How can a small protein grip a helical surface where exposed hydrocarbon and aromatic side chains lie among acidic, basic and neutral polar groups? Covering the greasy parts releases water, but polar groups buried along the way need new partners. This was the problem posed by an Hpt domain-containing protein from Jannaschia.

The target sequence: MIDRSRIEELQQEIGTDDLSFIVSVYLDEARTTLDQMAQGLSAEDYARAAHFLRSGALNIGLSGIAVLAAQMVSEIAANLYIAQPISAVRLGEVLDQTMAELEAISAVA

The starting design, a 65-residue minibinder that met the target with two helices: SDERLRAMQEFFLKMIRGAIKERRKMKKESKEDGEDDDEARKFIIKKLKKAWKGVYEFDKAYENQ

Modelled complex:
């Protein structure tokens, strides 16, 4: 679920404490996105959610979220998003696993 | 491997450097003063959200170069 090389690079660039804070903020926003998806999103809002998730995940090295967000982008391109087939359950699973892996390497408190 | 990804990641670091410096400053001042820094945390979070929005916009603009 994580790109360890990118996370180690960021830890060296900005320090473990600041990285932990930035990751926590991103994951909080990703949880907010999860809640919004569970309530239903317009086409436009689903596209914004997909791009936000992908861009943030690629920058921090959260590969699991990046792959899932790329699937959301693919759904938009194919006009399959109407039912929003990527479920809140799947995003929740990926978020939980990502947090567990970050904790295992002490990238978050 | 992706030249676009590396450019986006470098842009991200530039955008957040100010927010990180402000967070470090607020932590030092909070420890010294013992004041509630809840407003400072909200400010830093707003800056981080702006940085991620800026990364998205940078990524879109990179495609048009």
């Amino acid at each position: 679920m994580i790109d360890r090389s990118r996370i180690e690079e960021l830890q060296q660039e900005i320090g473990t404490d600041d990285l932990s804070f930035i990751v926590s903020v991103y994951l909080d926003e990703a949880r907010t996105t999860l809640d919004q998806m569970a309530q239903g999103l317009s086409a436009e809002d689903y596209a914004r959610a997909a791009h936000f998730l992908r861009s943030g995940a690629l920058n921090i090295g959260l590969s699991g979220i990046a792959v899932l967000a790329a699937q959301m982008v693919s759904e938009i391109a194919a006009n399959l998003y109407i039912a929003q087939p990527i479920s809140a359950v799947r995003l929740g699973e990926v978020l939980d696993q990502t947090m567990a892996e970050l904790e295992a390497i002490s990238a978050v408190a | 491997s992706d030249e676009r990804l590396r450019a986006m990641q470098e842009f991200f670091l530039k955008m957040i450097r100010g927010a990180i410096k402000e967070r470090r400053k607020m932590k030092k001042e909070s420890k010294e003063d013992g004041e509630d820094d809840d407003e400072a945390r909200k400010f830093i979070i707003k800056k981080l959200k702006k940085a991620w929005k800026g990364v998205y916009e940078f990524d879109k603009a990179y495609e048009n170069q």

All structures here were predicted, and every verdict on binding was computed from their interfaces rather than measured.

Step 1 combined Q9N, I20T and K27G in the binder's first helix. Q9 had touched target R6, L58 and N59, I20 had rested on target I14, D18 and I22, and K27 had paired with target D17. Predicted affinity decreased. No reliable pose emerged, so the loss could not be traced to particular contacts.

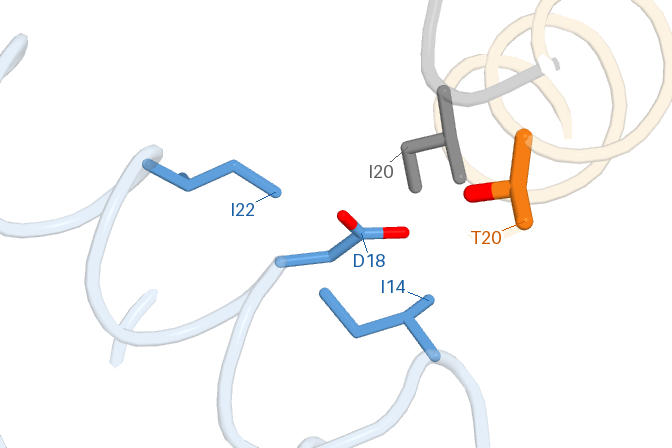
I20T beside target I14, D18 and I22, with the old side chain gray, the new one orange and target residues blue. Here and below, any dashes link polar atoms that lie close in one sampled model; the text goes by what most predictions agree on, which may be fewer bonds.

Step 2 made F12L alone in the starting design, where the ring lay against target N59. The variant was less likely to bind, by the model. Its placement was uncertain, but leucine may have been a poor substitute for a broad, flat ring.

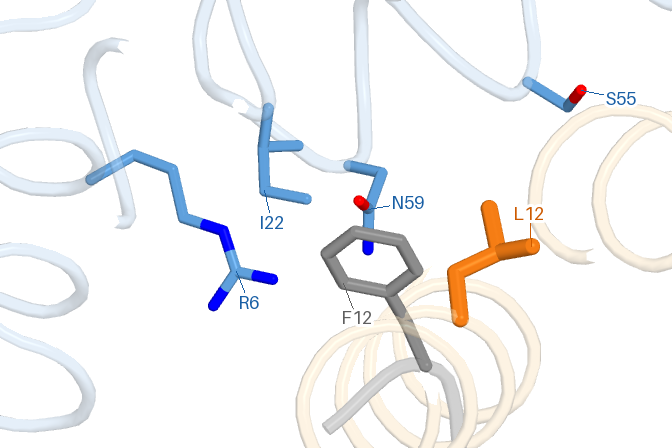
F12L with target R6, I22, S55 and N59.

Step 3 brought F12N, R23K and L48K. F12 had met target N59, R23 target D17, D18 and F21, and L48, in the second helix, target F21, I22 and V25. Predicted affinity was far lower, with no dependable pose. Putting a charge against that hydrophobic patch was a plausible cause, though not an isolated one.

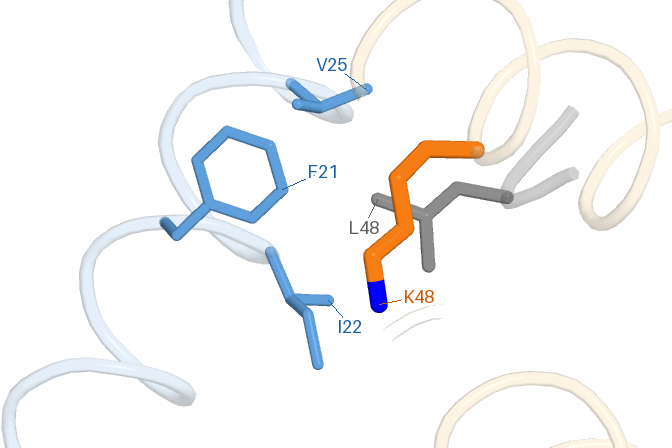
L48K with target F21, I22 and V25.

Step 4 tried I44L, at a second-helix position touching target F21. The modelled interface improved, and this became the best design so far. Leucine kept the contact and binder I45 also reached F21, while binder I20 lost target I22. Moving the side chain's branch probably let the helix settle better around the ring.

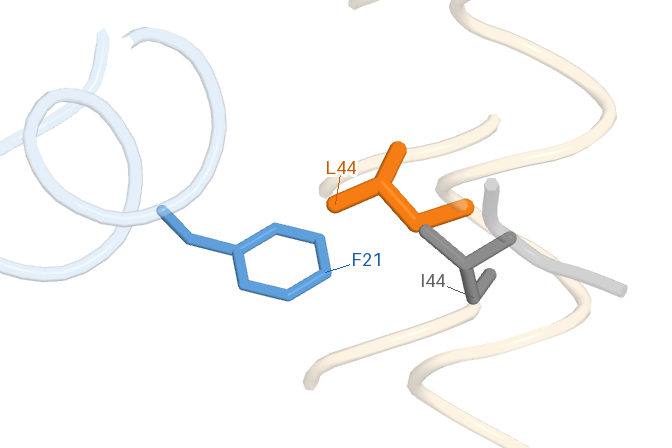
I44L beside target F21.

Step 5 introduced Q9F, W52F and V55I. Q9 had contacted target R6 and the L58 backbone, W52 target V25, Y26 and F52, and V55 target N59. Predicted affinity increased, and all three were carried forward. F9 spread across target R6, E9, L10 and N59, with a backbone hydrogen bond to N59. Binder F52 fitted against target Y26, G56 and I60, and I55 covered target S55 and N59. Binder L13 and I16 also gained contacts, although some others in the first helix lapsed. Better nonpolar coverage likely helped, but the credit belonged to the set.

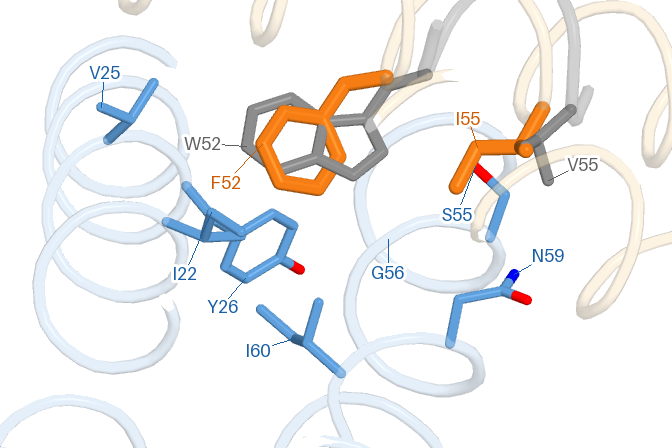
W52F and V55I among target I22, V25, Y26, S55, G56, N59 and I60.

Step 6 tested F52L, I55L and K60Q. Binder F52 had sat against target Y26, G56 and I60, I55 against target S55 and N59, and K60 had grazed target H51. The modelled interface deteriorated. L52 touched target Y26 and F52 but neither G56 nor I60, while the other two positions kept their partners, suggesting that the missing ring mattered.

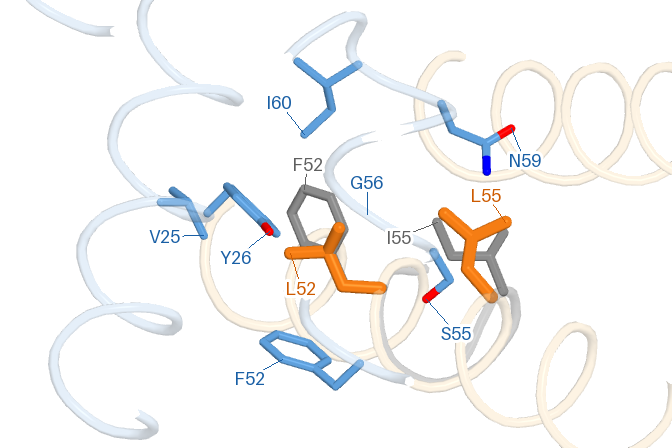
F52L and I55L with target Y26, F52, S55, G56, N59 and I60.

Step 7 made K14S, Y56A and K60I. K14 had no lasting partner, Y56 had leaned on target H51 and F52, and K60 had only brushed H51. The design was more likely to bind, by the model, and became the best design so far. A56 retained target F52 and made a backbone hydrogen bond to target S55, while binder I60 lay on H51. Binder D59 gained a hydrogen bond to H51, and binder E63 reached target V73. The small alanine may have allowed a closer approach, though it was never tested alone.

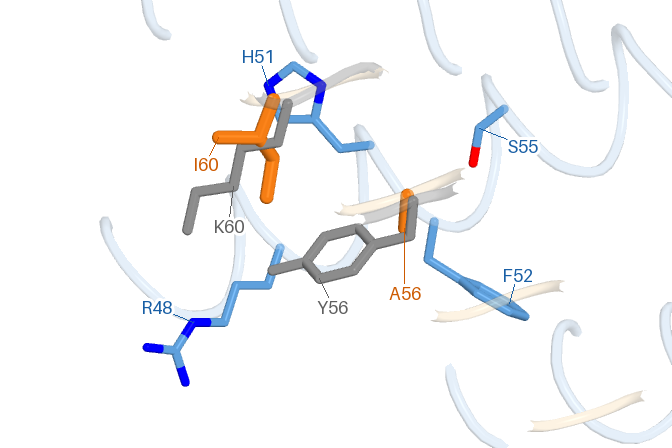
Y56A and K60I with target R48, H51, F52 and S55.

Step 8 was I55H, where isoleucine covered target S55 and N59. Predicted affinity decreased sharply. Histidine still touched S55 and hydrogen-bonded to N59, but binder A56 lost its backbone bond and binder F12 lost target I60. A new hydrogen bond apparently could not repay the disturbance caused by a rigid, polar ring.

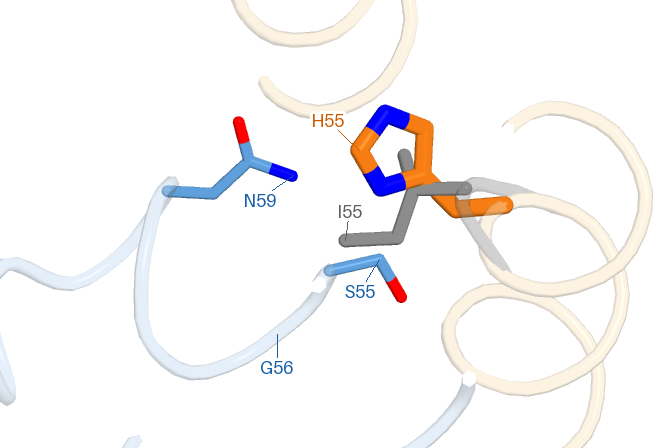
I55H with target S55, G56 and N59.

In step 9, R24Q replaced an arginine that formed a salt bridge with target D18. Predicted affinity was essentially unchanged, and R24 stayed. Glutamine found no regular partner, so the bridge seemed dispensable, perhaps because binder R23 also paired with D18.

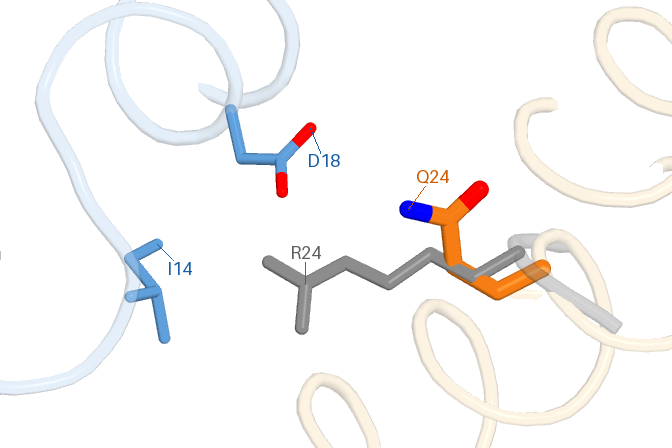
R24Q near target I14 and D18.

Step 10 combined R41M, K49L and A56I. R41 had lain on target F21, K49 had formed a salt bridge with target E29, and A56 had met target F52 and S55. The variant was far less likely to bind, by the model, and could not be placed with confidence. A lost charge pair or crowding at position 56 could have contributed.

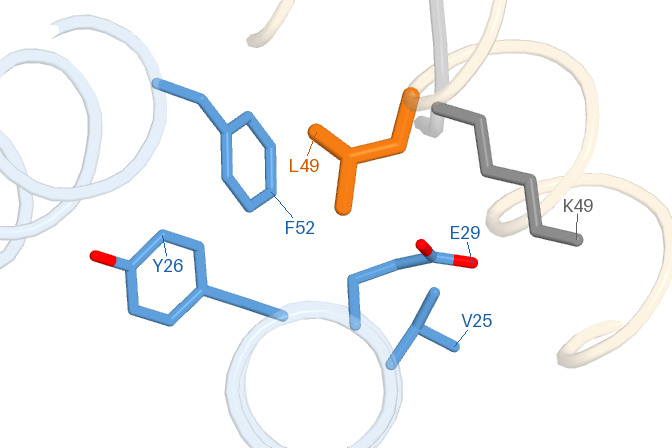
K49L with target V25, Y26, E29 and F52.

Step 11 tried I60Y, at the binder position resting on target H51. The modelled interface was about as good as before, and isoleucine was retained. Tyrosine touched target R48 as well as H51, and binder E57 paired with R48. These extra contacts at the edge of the site evidently added little.

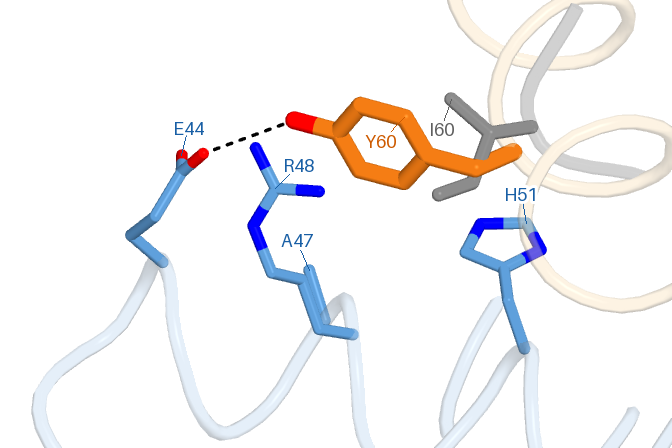
I60Y with target E44, A47, R48 and H51.

Step 12 brought F9W, L13Q and I20T. F9 had spanned target R6, E9, L10 and N59, L13 had touched target E13, and I20 target I14 and D18. Predicted affinity was much lower. W9 kept only R6 and N59, Q13 hydrogen-bonded to E13, and T20 lost I14. Uncovering the target's hydrophobic L10 and I14 probably outweighed the polar gains.

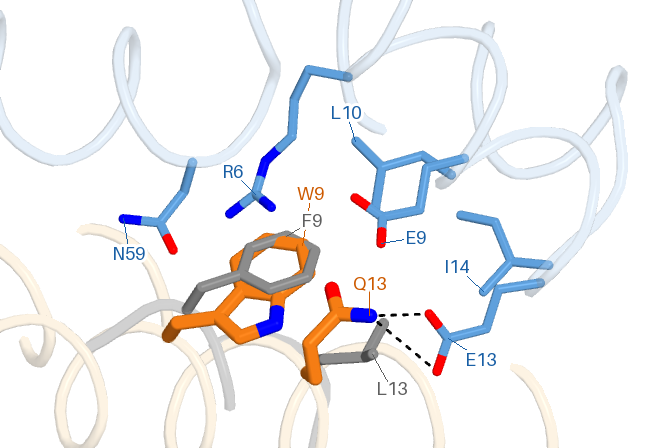
F9W and L13Q with target R6, E9, L10, E13, I14 and N59.

Step 13 made L5E, R23P and R41K. L5 had skimmed target L58, R23 had paired with target D18, and R41 had lain along target F21. The modelled interface deteriorated. None of the new residues held a steady contact, and binder E63 lost target V73. Proline may also have strained the first helix, since it cannot donate a backbone hydrogen bond.

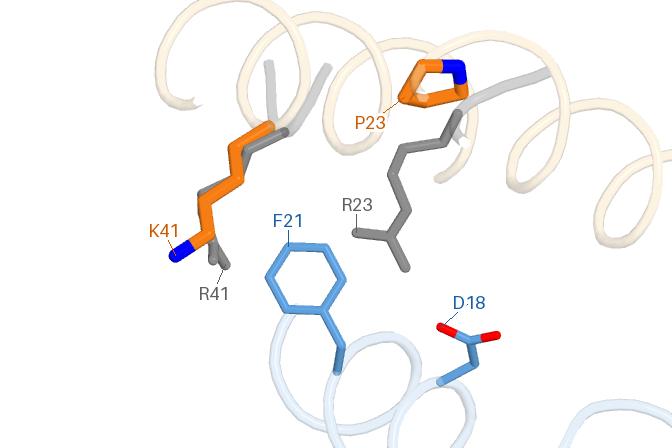
R41K and R23P near target D18 and F21.

Step 14 tested F9L, L13G and A56I. F9 had covered target R6, E9, L10 and N59, L13 target E13, and A56 target F52 and S55. Predicted affinity decreased. L9 reached only N59 and G13 nothing consistently, while I56 met target R48 and F52. Binder I16 also lost target I14, so thinner packing along the first helix was a likely cause.

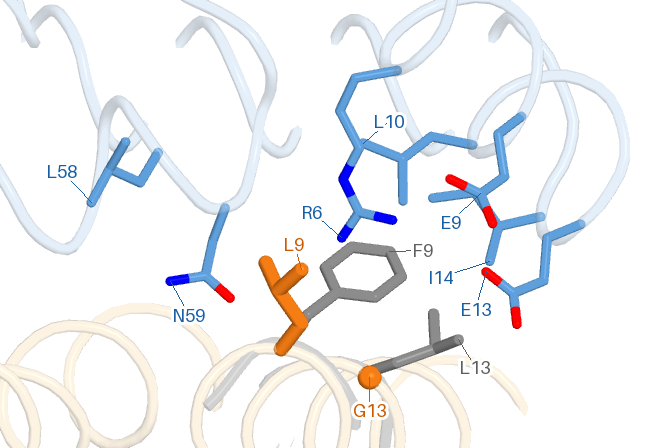
F9L and L13G with target R6, E9, L10, E13, I14, L58 and N59.

Step 15 introduced F12M, R24F and I45T. F12 had pressed on target N59 and I60, R24 had paired with target D18, and I45 had touched target F21. The modelled interface deteriorated greatly. M12 and F24 had no stable partners, and T45 shifted to target V25. Since losing the R24 bridge had been tolerated earlier, positions 12 and 45 were the stronger suspects.

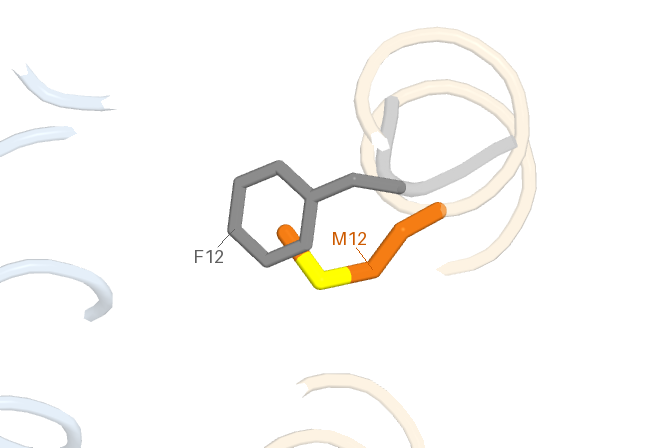
F12M, with the old binder laid onto the new pose and no target residue near enough to draw.

Step 16 was M8F, where methionine lightly brushed target S55, L58 and N59. The variant was less likely to bind, by the model. The ring settled against S55, and the contacts did not explain the decline.

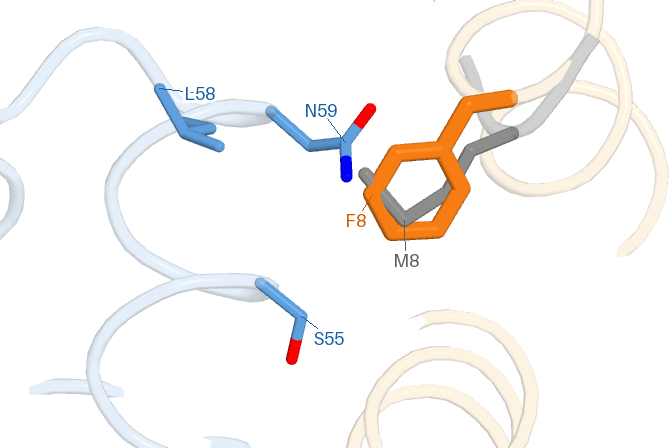
M8F with target S55, L58 and N59.

In step 17, I16S replaced a first-helix residue lying against target I14. Predicted affinity decreased steeply. Serine held no steady contact, and despite some gains elsewhere, binder F9, F12 and L13 lost target E9, I60 and E13, respectively. The isoleucine probably both covered a hydrophobic spot and kept its helix in position.

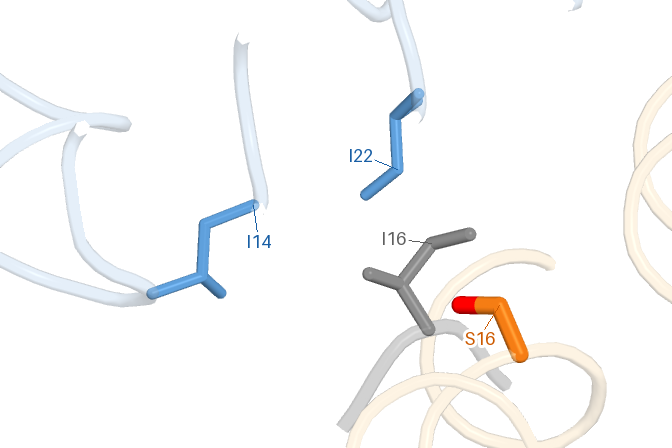
I16S near target I14 and I22.

Step 18 combined K49R, A56F and E63D. K49 had lain against and paired with target E29, A56 had met target F52 and S55, and E63 target H51, R54 and V73. Predicted affinity was far lower. Both salt bridges survived, but D63 fell short of V73. F56 touched target R48, H51 and F52 without the backbone bond to S55, and binder F9 lost target E9 and L10. Bulk at position 56 may have shifted the binder, consistent with the earlier sets involving tyrosine or isoleucine there.

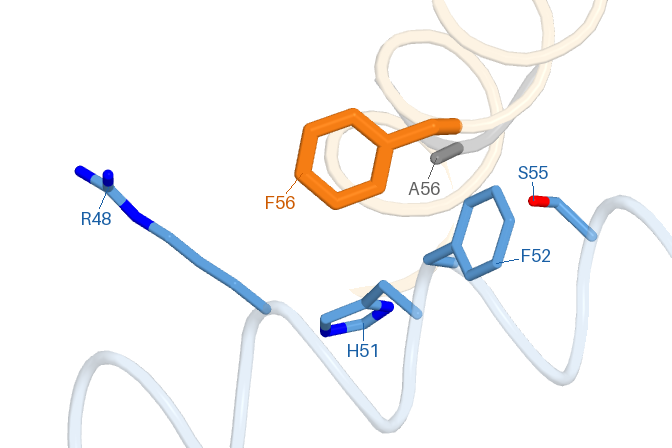
A56F with target R48, H51, F52 and S55.

Step 19 made F9N, L13Y and R23I. F9 had rested on target R6, E9, L10 and N59, L13 on target E13, and R23 had paired with target D18. The design was much less likely to bind, by the model. N9 hydrogen-bonded to R6 and N59, Y13 made only glancing contacts, and I23 moved to target F21, while binder I16 lost target I14. Again, hydrogen bonds seemed a poor exchange for nonpolar packing.

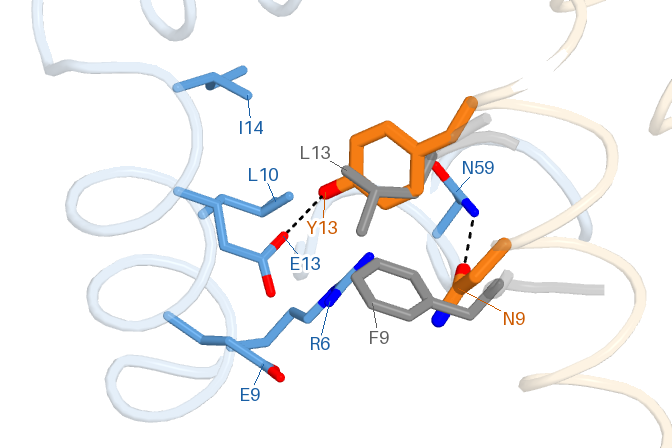
F9N and L13Y with target R6, E9, L10, E13, I14 and N59.

The best design overall came from step 7 and carried Q9F, K14S, I44L, W52F, V55I, Y56A and K60I. Its interface was modelled with confidence, and its predicted affinity was far higher than at the start.

Its sequence: SDERLRAMFEFFLSMIRGAIKERRKMKKESKEDGEDDDEARKFLIKKLKKAFKGIAEFDIAYENQ

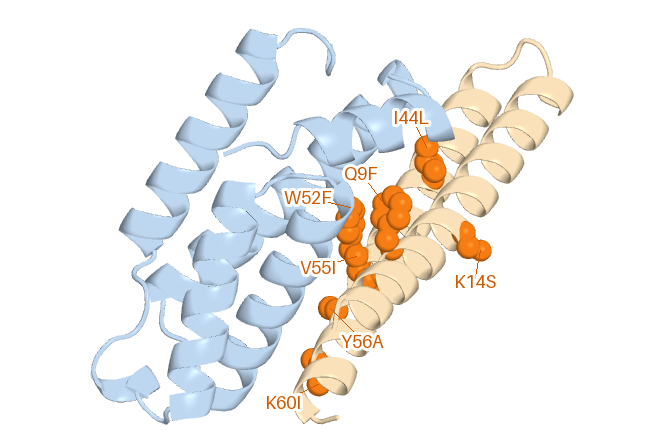
The whole final complex, with the target pale blue, the binder pale orange and side chains that differ from the start as orange spheres.

On the binder's first helix, the predictions favored phenylalanines at 9 and 12 around target N59, and aliphatic residues at 13, 16 and 20 over target E13 and I14. On the second, they favored L44, I45 and L48 around target F21, phenylalanine at 52 against target Y26, G56 and I60, isoleucine at 55 and a small residue at 56. Position 60 accepted isoleucine or tyrosine. Complementary charges bordered this core, with binder R23, K49 and D59 pairing with target D18, E29 and R54, and binder E63 also reaching R54. The preferences at 12, 16, 44 and 55 were the clearest, because single replacements supported them.

The predictions disfavored polar residues in the hydrophobic core, a ring at 8, and sets that resized the ring at 9, enlarged residue 56 or put proline in the first helix. Extra hydrogen bonds and salt bridges did not make up for lost packing in these models.